Designing a nanobody against an M67 family metallopeptidase

The target is an M67 family metallopeptidase from a Deltaproteobacteria bacterium: MALDGGAVEAVRLERGALDAILAHARATHPEECCGAVVAAAGRDVVHRFTNIQGRLHAADAQAYPRDARTAYTPEPKELLAVLRAAEQPGARLAVFYHSHPRGGAYFSGEDRARALFDDEPAYPDVTYVVVSDVRTPGEARAFRWDDSARDFVEVALEIVP

The starting nanobody is: EVQLVESGGGTVQPGGSLRLSCEVSGTTFLIIIMGWDRQAPGKQRELVATISSTGRTYYADSVKGRFAISRDKDKNTVYLEMNNLKPEDTAVYYCDVFFQPRPDGFPRLSWGQGTQVTVSS

A model of the two together, with the target as the first chain:
């Protein structure tokens, strides 16, 4: 009967946070950037990660066949710092983001695989935001785990002032 | 699933000592960092000490020289030796572990339920 208007699962992101994410992507081009957004005290705080994928690829190309132009791996100490910050009262890990310097802002099979642990989402409540700077500035798309679908689905990204 | 079991908390007088321990069990691939956080009533949770898989340690300024972190790699157990305890060390202490659940997976942070440390005269 009723269509559930509350099924709109829009993810809200401050304009300043989106601008910072897009700036990070441009500064990192032609490599993928990655980072996180911690929502705290009504603000979105953007944390840039160093993408260590290039170092991993250089050290062991069999284990890491893609370099930083087509893959990302956050520096573990930087990721840990963000996870600890998100544990503060009133804080929440809201977003992981990364960029596609040469492709659209889709959630690839590799993105999906890296977000899973034993076929379960490693971060079931996090929104993944992918940005692309292939063409004109700043395509950004958002993806979340949907337990009913057992898959990541695109969700609306609402930019707020 | 990963479980952390803390022990060793309690009440001591100022200047006293306690040794906290935390055993990590369950499915992990690689433990990267183990550590201790604490939270006093009405305060933010703060990082106290960490130890990496290679043995490198970190201490908050407020505890340097008084606390020592160590691990038993055979048991996946971390310890916090707390000496010269002060009233401001009163808090719930949480063990945490930052680990990779699989070789190319996103690392995760897990923590225990906490153990109370009270320093009072």

The site centres on a target helix bearing P76, L79, L80, L83 and R84, beside a largely hydrophobic patch that includes P74, F96 and Y123, and a stretch running from A113 to F117. The binder meets it mainly through CDR3 and nearby framework residues. Numbering is sequential along each chain, not by an antibody scheme.

All structures and outcomes here are computed, and none has been measured. Each trial alters the reference, meaning the best design so far.

Q: The binder's F106, in CDR3, rests against the target's P74, L79, F96 and Y123. What does F106→R do?

A: It is predicted to weaken binding, and no reliable pose emerges. These greasy surroundings probably offer little to compensate for burying a charge.

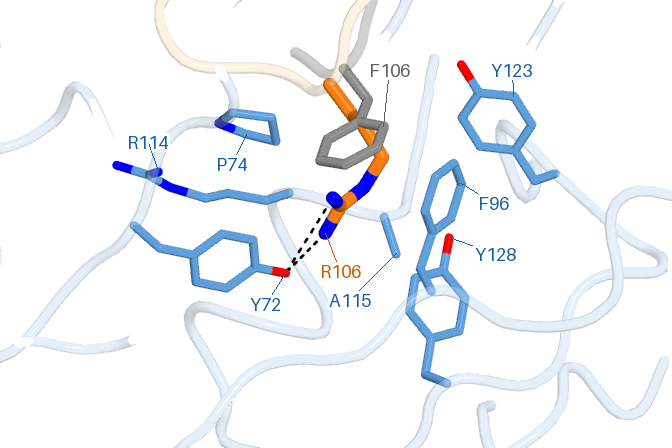
F106→R near the target's P74, F96 and Y123, with the old side chain gray, the new one orange and target residues blue. The close-ups each come from a single predicted structure, whose polar contacts are dashed; some don't hold up in repeat predictions, and the text doesn't count them.

Q: Next door, the binder's P107 lies against the target's L79 and makes a backbone hydrogen bond to Y123. How does P107→Y fare?

A: The predicted loss is large, with no dependable placement of the binder. Proline's compact, rigid ring may hold the loop in a shape that tyrosine cannot.

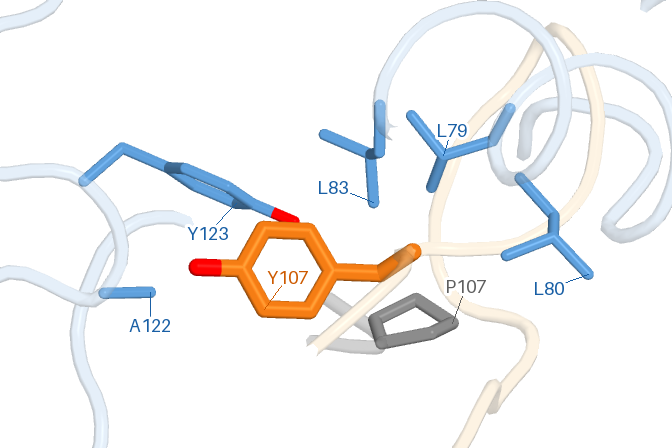
P107→Y, overlaid on the earlier pose, with the target's L79, L83 and Y123.

Q: The binder's F98, also in CDR3, covers the target's P76, L79, L80 and L83. What about F98→W?

A: The calculation disfavors it and leaves the pose uncertain. Tryptophan may be too bulky for the space against the helix.

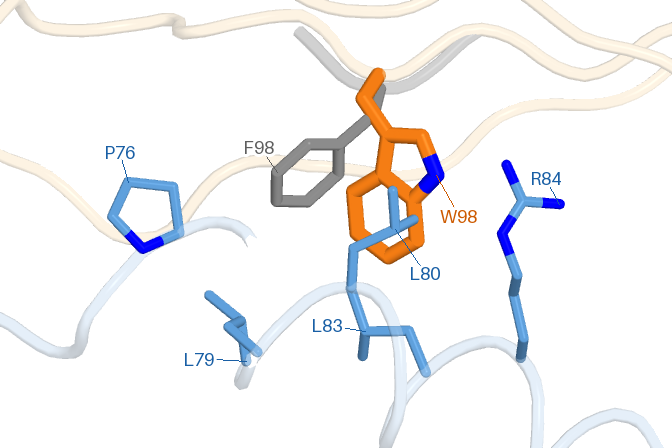
F98→W, overlaid on the earlier pose, with the target's P76, L79, L80 and L83.

Q: In CDR2, the binder's R56 has no lasting contact with the target. Does R56→E matter?

A: It is predicted to strengthen binding and enters the reference. E56 forms a salt bridge with the target's K77, so reversing the charge likely turns an unhelpful neighbour into a partner.

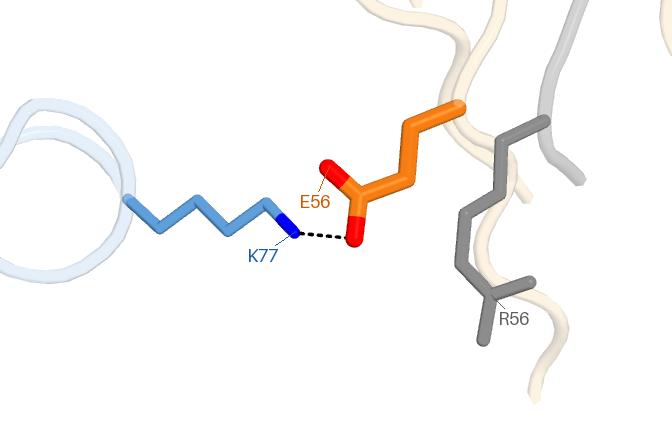
R56→E with the target's K77.

Q: The binder's F98 still spans the target's P76, L79, L80 and L83. What follows from F98→L?

A: This is a predicted gain, and it is kept. L98 holds only the target's P76, but the binder's I33 now reaches P76 and K77, and its D104 gains a backbone hydrogen bond to the target's R114. Taken with the tryptophan result, this suggests that a smaller side chain lets the surrounding loops settle closer.

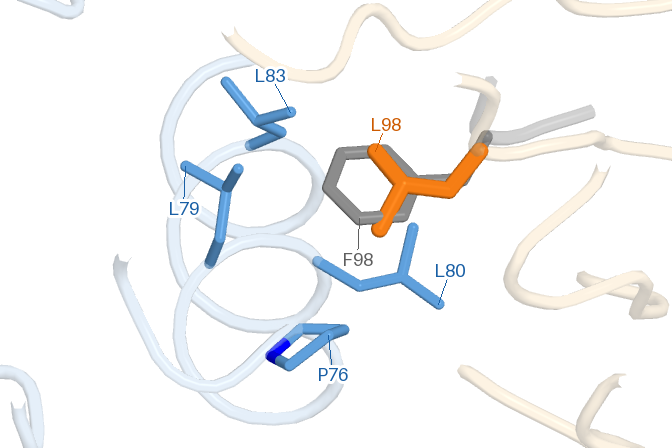
F98→L with the target's P76, L79, L80 and L83.

Q: The binder's T50, in CDR2, grazes the target's L80 and R84. Its D104 bonds to the target's R114 but sits near the like-charged E110, while its F106 occupies the hydrophobic patch. How does T50→M + D104→M + F106→H fare?

A: The set is disfavored by the calculation. M50 meets the target's K77, M104 lies against E110, A113 and R114, and H106 shifts away from P74 and L79 toward A122 and Y128. A more polar ring may suit the patch poorly, but no single change can be blamed.

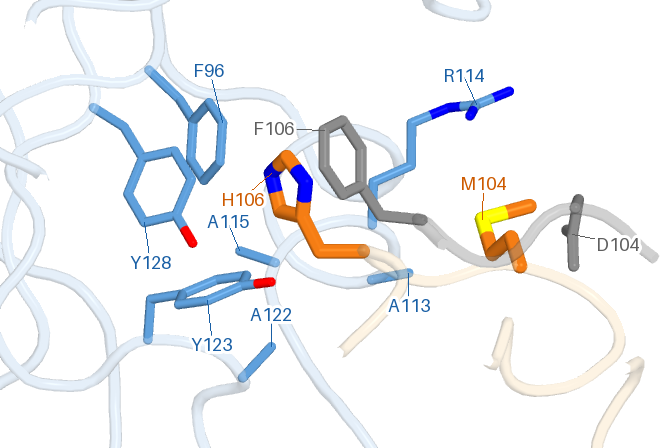
F106→H + D104→M with the target's F96, R114, Y123 and Y128.

Q: The binder's D104 has its backbone hydrogen bond to the target's R114, and E110 close by. What does D104→L do alone?

A: It is predicted to be tolerated, with no real gain, so the reference stands. L104 only brushes the target's R114. Relief from charge repulsion may be offset by the lost hydrogen bond.

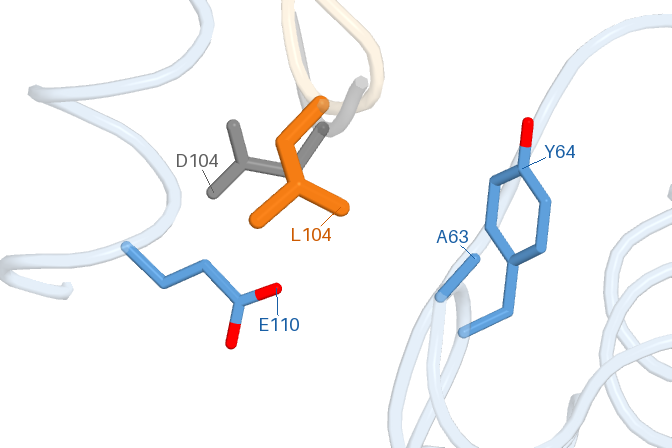
D104→L with the target's A63, Y64 and E110.

Q: In CDR1, the binder's I33 presses on the target's P76, K77 and L80. What comes of I33→V?

A: The change is predicted to be severely damaging. V33 hardly reaches the target's P76 and L80, and the binder's F106 loses contact with the target's L79. Isoleucine's extra carbon seems necessary for a snug fit on the helix.

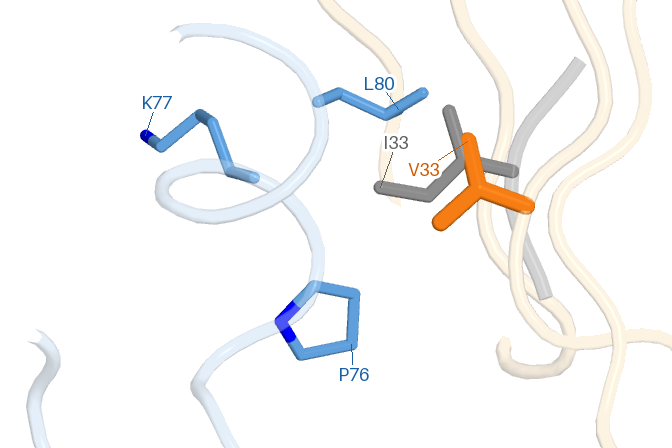
I33→V with the target's P76, K77 and L80.

Q: In CDR3, the binder's Q100 has no stable contact, its P103 skims the target's Y64, and its P107 engages the target's L79 and Y123. What about Q100→T + P103→L + P107→D?

A: The calculation strongly disfavors the set and finds no trustworthy pose. Removing two prolines could loosen the loop, and aspartate would bring charge to a hydrophobic surface, but these effects cannot be separated.

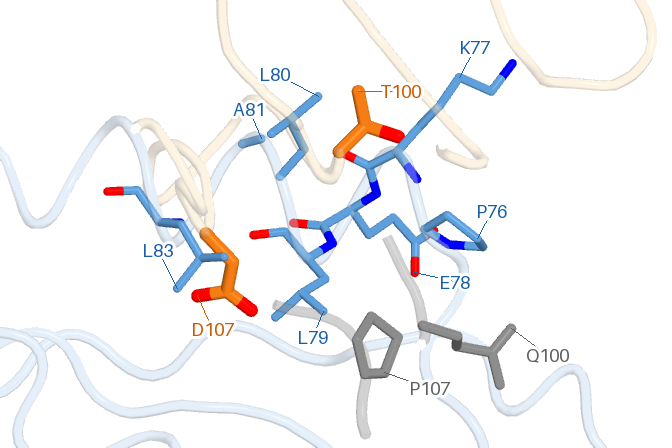
P107→D + Q100→T, overlaid on the earlier pose, with target residues including P76, L79 and L83.

Q: The binder's F106 contacts the target's Y72, P74, L79, F96 and Y123, and shares a backbone hydrogen bond with R114. How does F106→L fare?

A: It is favored by the calculation and carried forward. L106 keeps that bond and nestles against the target's Y72, R114, Y123 and Y128. Unlike arginine or histidine, leucine is wholly nonpolar, and it may fit more easily than a flat phenyl ring.

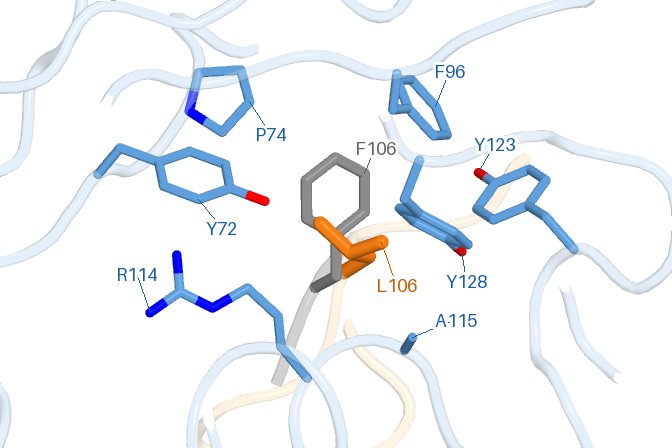
F106→L with the target's Y72, R114, Y123 and Y128.

Q: In CDR3, the binder's F99 makes no persistent contact, while its D104 and G105 now only graze the target's R114. What does F99→W + D104→G + G105→V do?

A: Together they are predicted to be advantageous, and all join the reference. G104 makes a backbone hydrogen bond to the target's R114, V105 lightly touches A113, R114 and L116, and W99 stays off the target. The binder's P103 also settles on the target's A63 and Y64, and its L106 on P74. The loop may have found a better turn, though the credit cannot be divided.

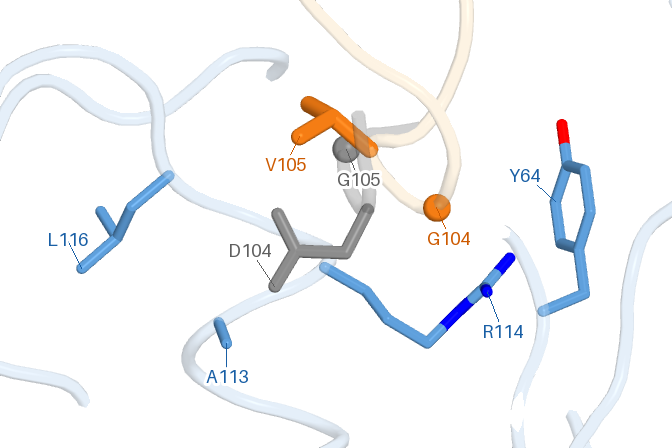
D104→G + G105→V with the target's Y64, A113, R114 and L116.

Q: The binder's Y58, in CDR2, has no regular partner on the target. What about Y58→N?

A: Predicted binding is essentially unchanged, and the reference keeps Y58. N58 finds no partner either, so this position probably contributes little.

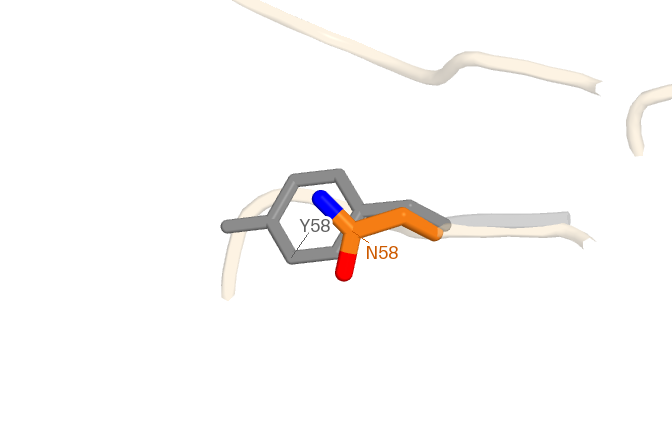
Y58→N, with no target residue near enough to draw.

Q: The binder's Q100 now brushes the target's Y64. What follows from Q100→K?

A: The calculation is indifferent, and the change is not kept. K100 hydrogen-bonds to the target's Y64 and the binder's R102 bonds to the target's A113 backbone, but the binder's L106 loses the target's Y123. These shifts may cancel.

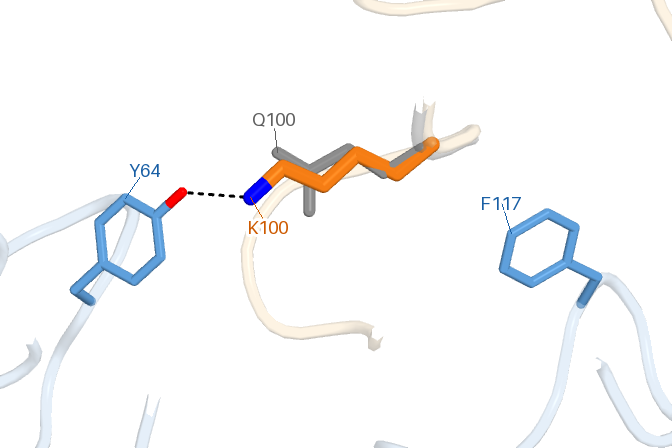
Q100→K with the target's Y64 and F117.

Q: In CDR3, the binder's R102 skims the target's A113, L116 and F117, its P107 holds L79 and Y123, and its R108 leans on A122. How does R102→L + P107→M + R108→A fare?

A: Binding is predicted to weaken greatly. L102 has no lasting contact, A108 only grazes the target, and M107 moves to the target's F117 and A122, giving up the Y123 hydrogen bond. Losing proline is a plausible cause, though the other changes may contribute.

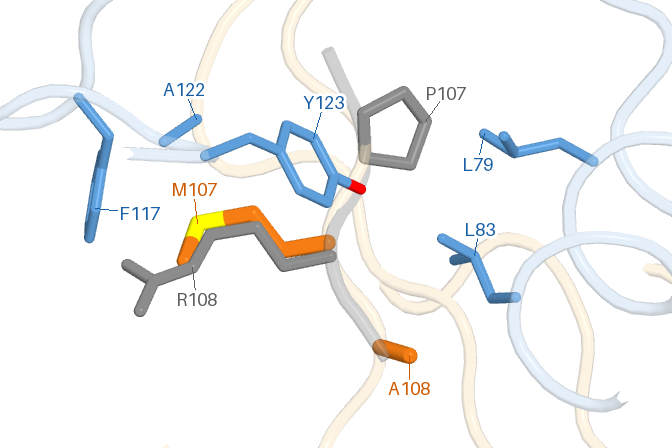
P107→M + R108→A with the target's L79, F117, A122 and Y123.

Q: The binder's E56 pairs with the target's K77, its P107 engages L79 and Y123, and its L109, in CDR3, sits on L80 and L83. What does E56→R + P107→L + L109→F do?

A: A large predicted loss results. R56 forfeits the salt bridge, although L107 keeps its predecessor's contacts and F109 adds the target's R84. Undoing the charge pair probably costs something, and so may losing proline's rigidity, which a list of contacts would not reveal.

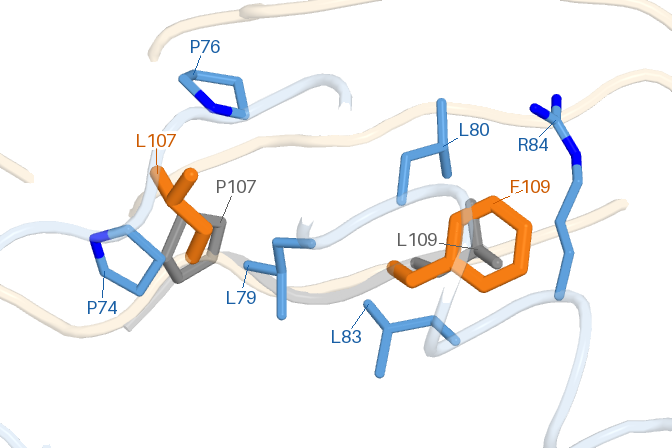
L109→F + P107→L with the target's P76, L79, L80, L83 and R84.

The best design carries R56→E + F98→L + F99→W + D104→G + G105→V + F106→L and is strongly favored over the start, with a confidently modelled interface.

Its sequence is: EVQLVESGGGTVQPGGSLRLSCEVSGTTFLIIIMGWDRQAPGKQRELVATISSTGETYYADSVKGRFAISRDKDKNTVYLEMNNLKPEDTAVYYCDVLWQPRPGVLPRLSWGQGTQVTVSS

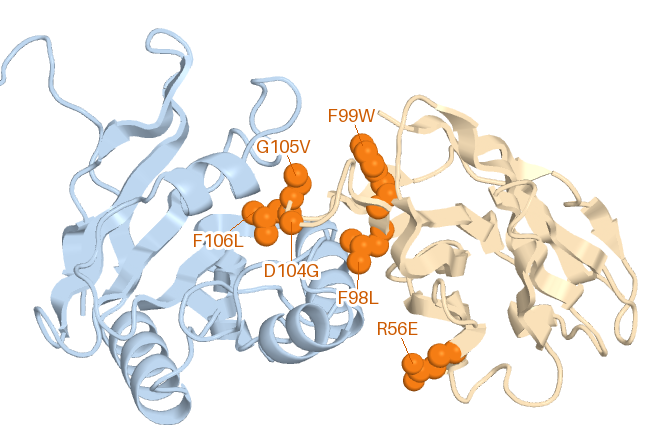
The final complex, with the target pale blue, the binder pale orange and side chains that differ from the start as orange spheres.

For this target, the predictions favor well-fitted aliphatic side chains on the binder: isoleucine at 33 and leucine at 98 against the helix, and leucine at 106 in the patch around the target's Y123. They favor proline at binder position 107, since every design lacking it fares far worse, although only tyrosine is tried alone. An acid at 56 suits the target's K77, and the G104-V105 turn beside the target's R114 is favored as a package with W99.

The binder's D37 and D96 also form salt bridges with the target's R84, and its L109 covers the target's L80 and L83, though none is tested alone. The calculations argue against shortening the binder's I33, bulky rings at 98 and a positive charge at 56 or 106. Extra contacts do not by themselves bring a predicted gain.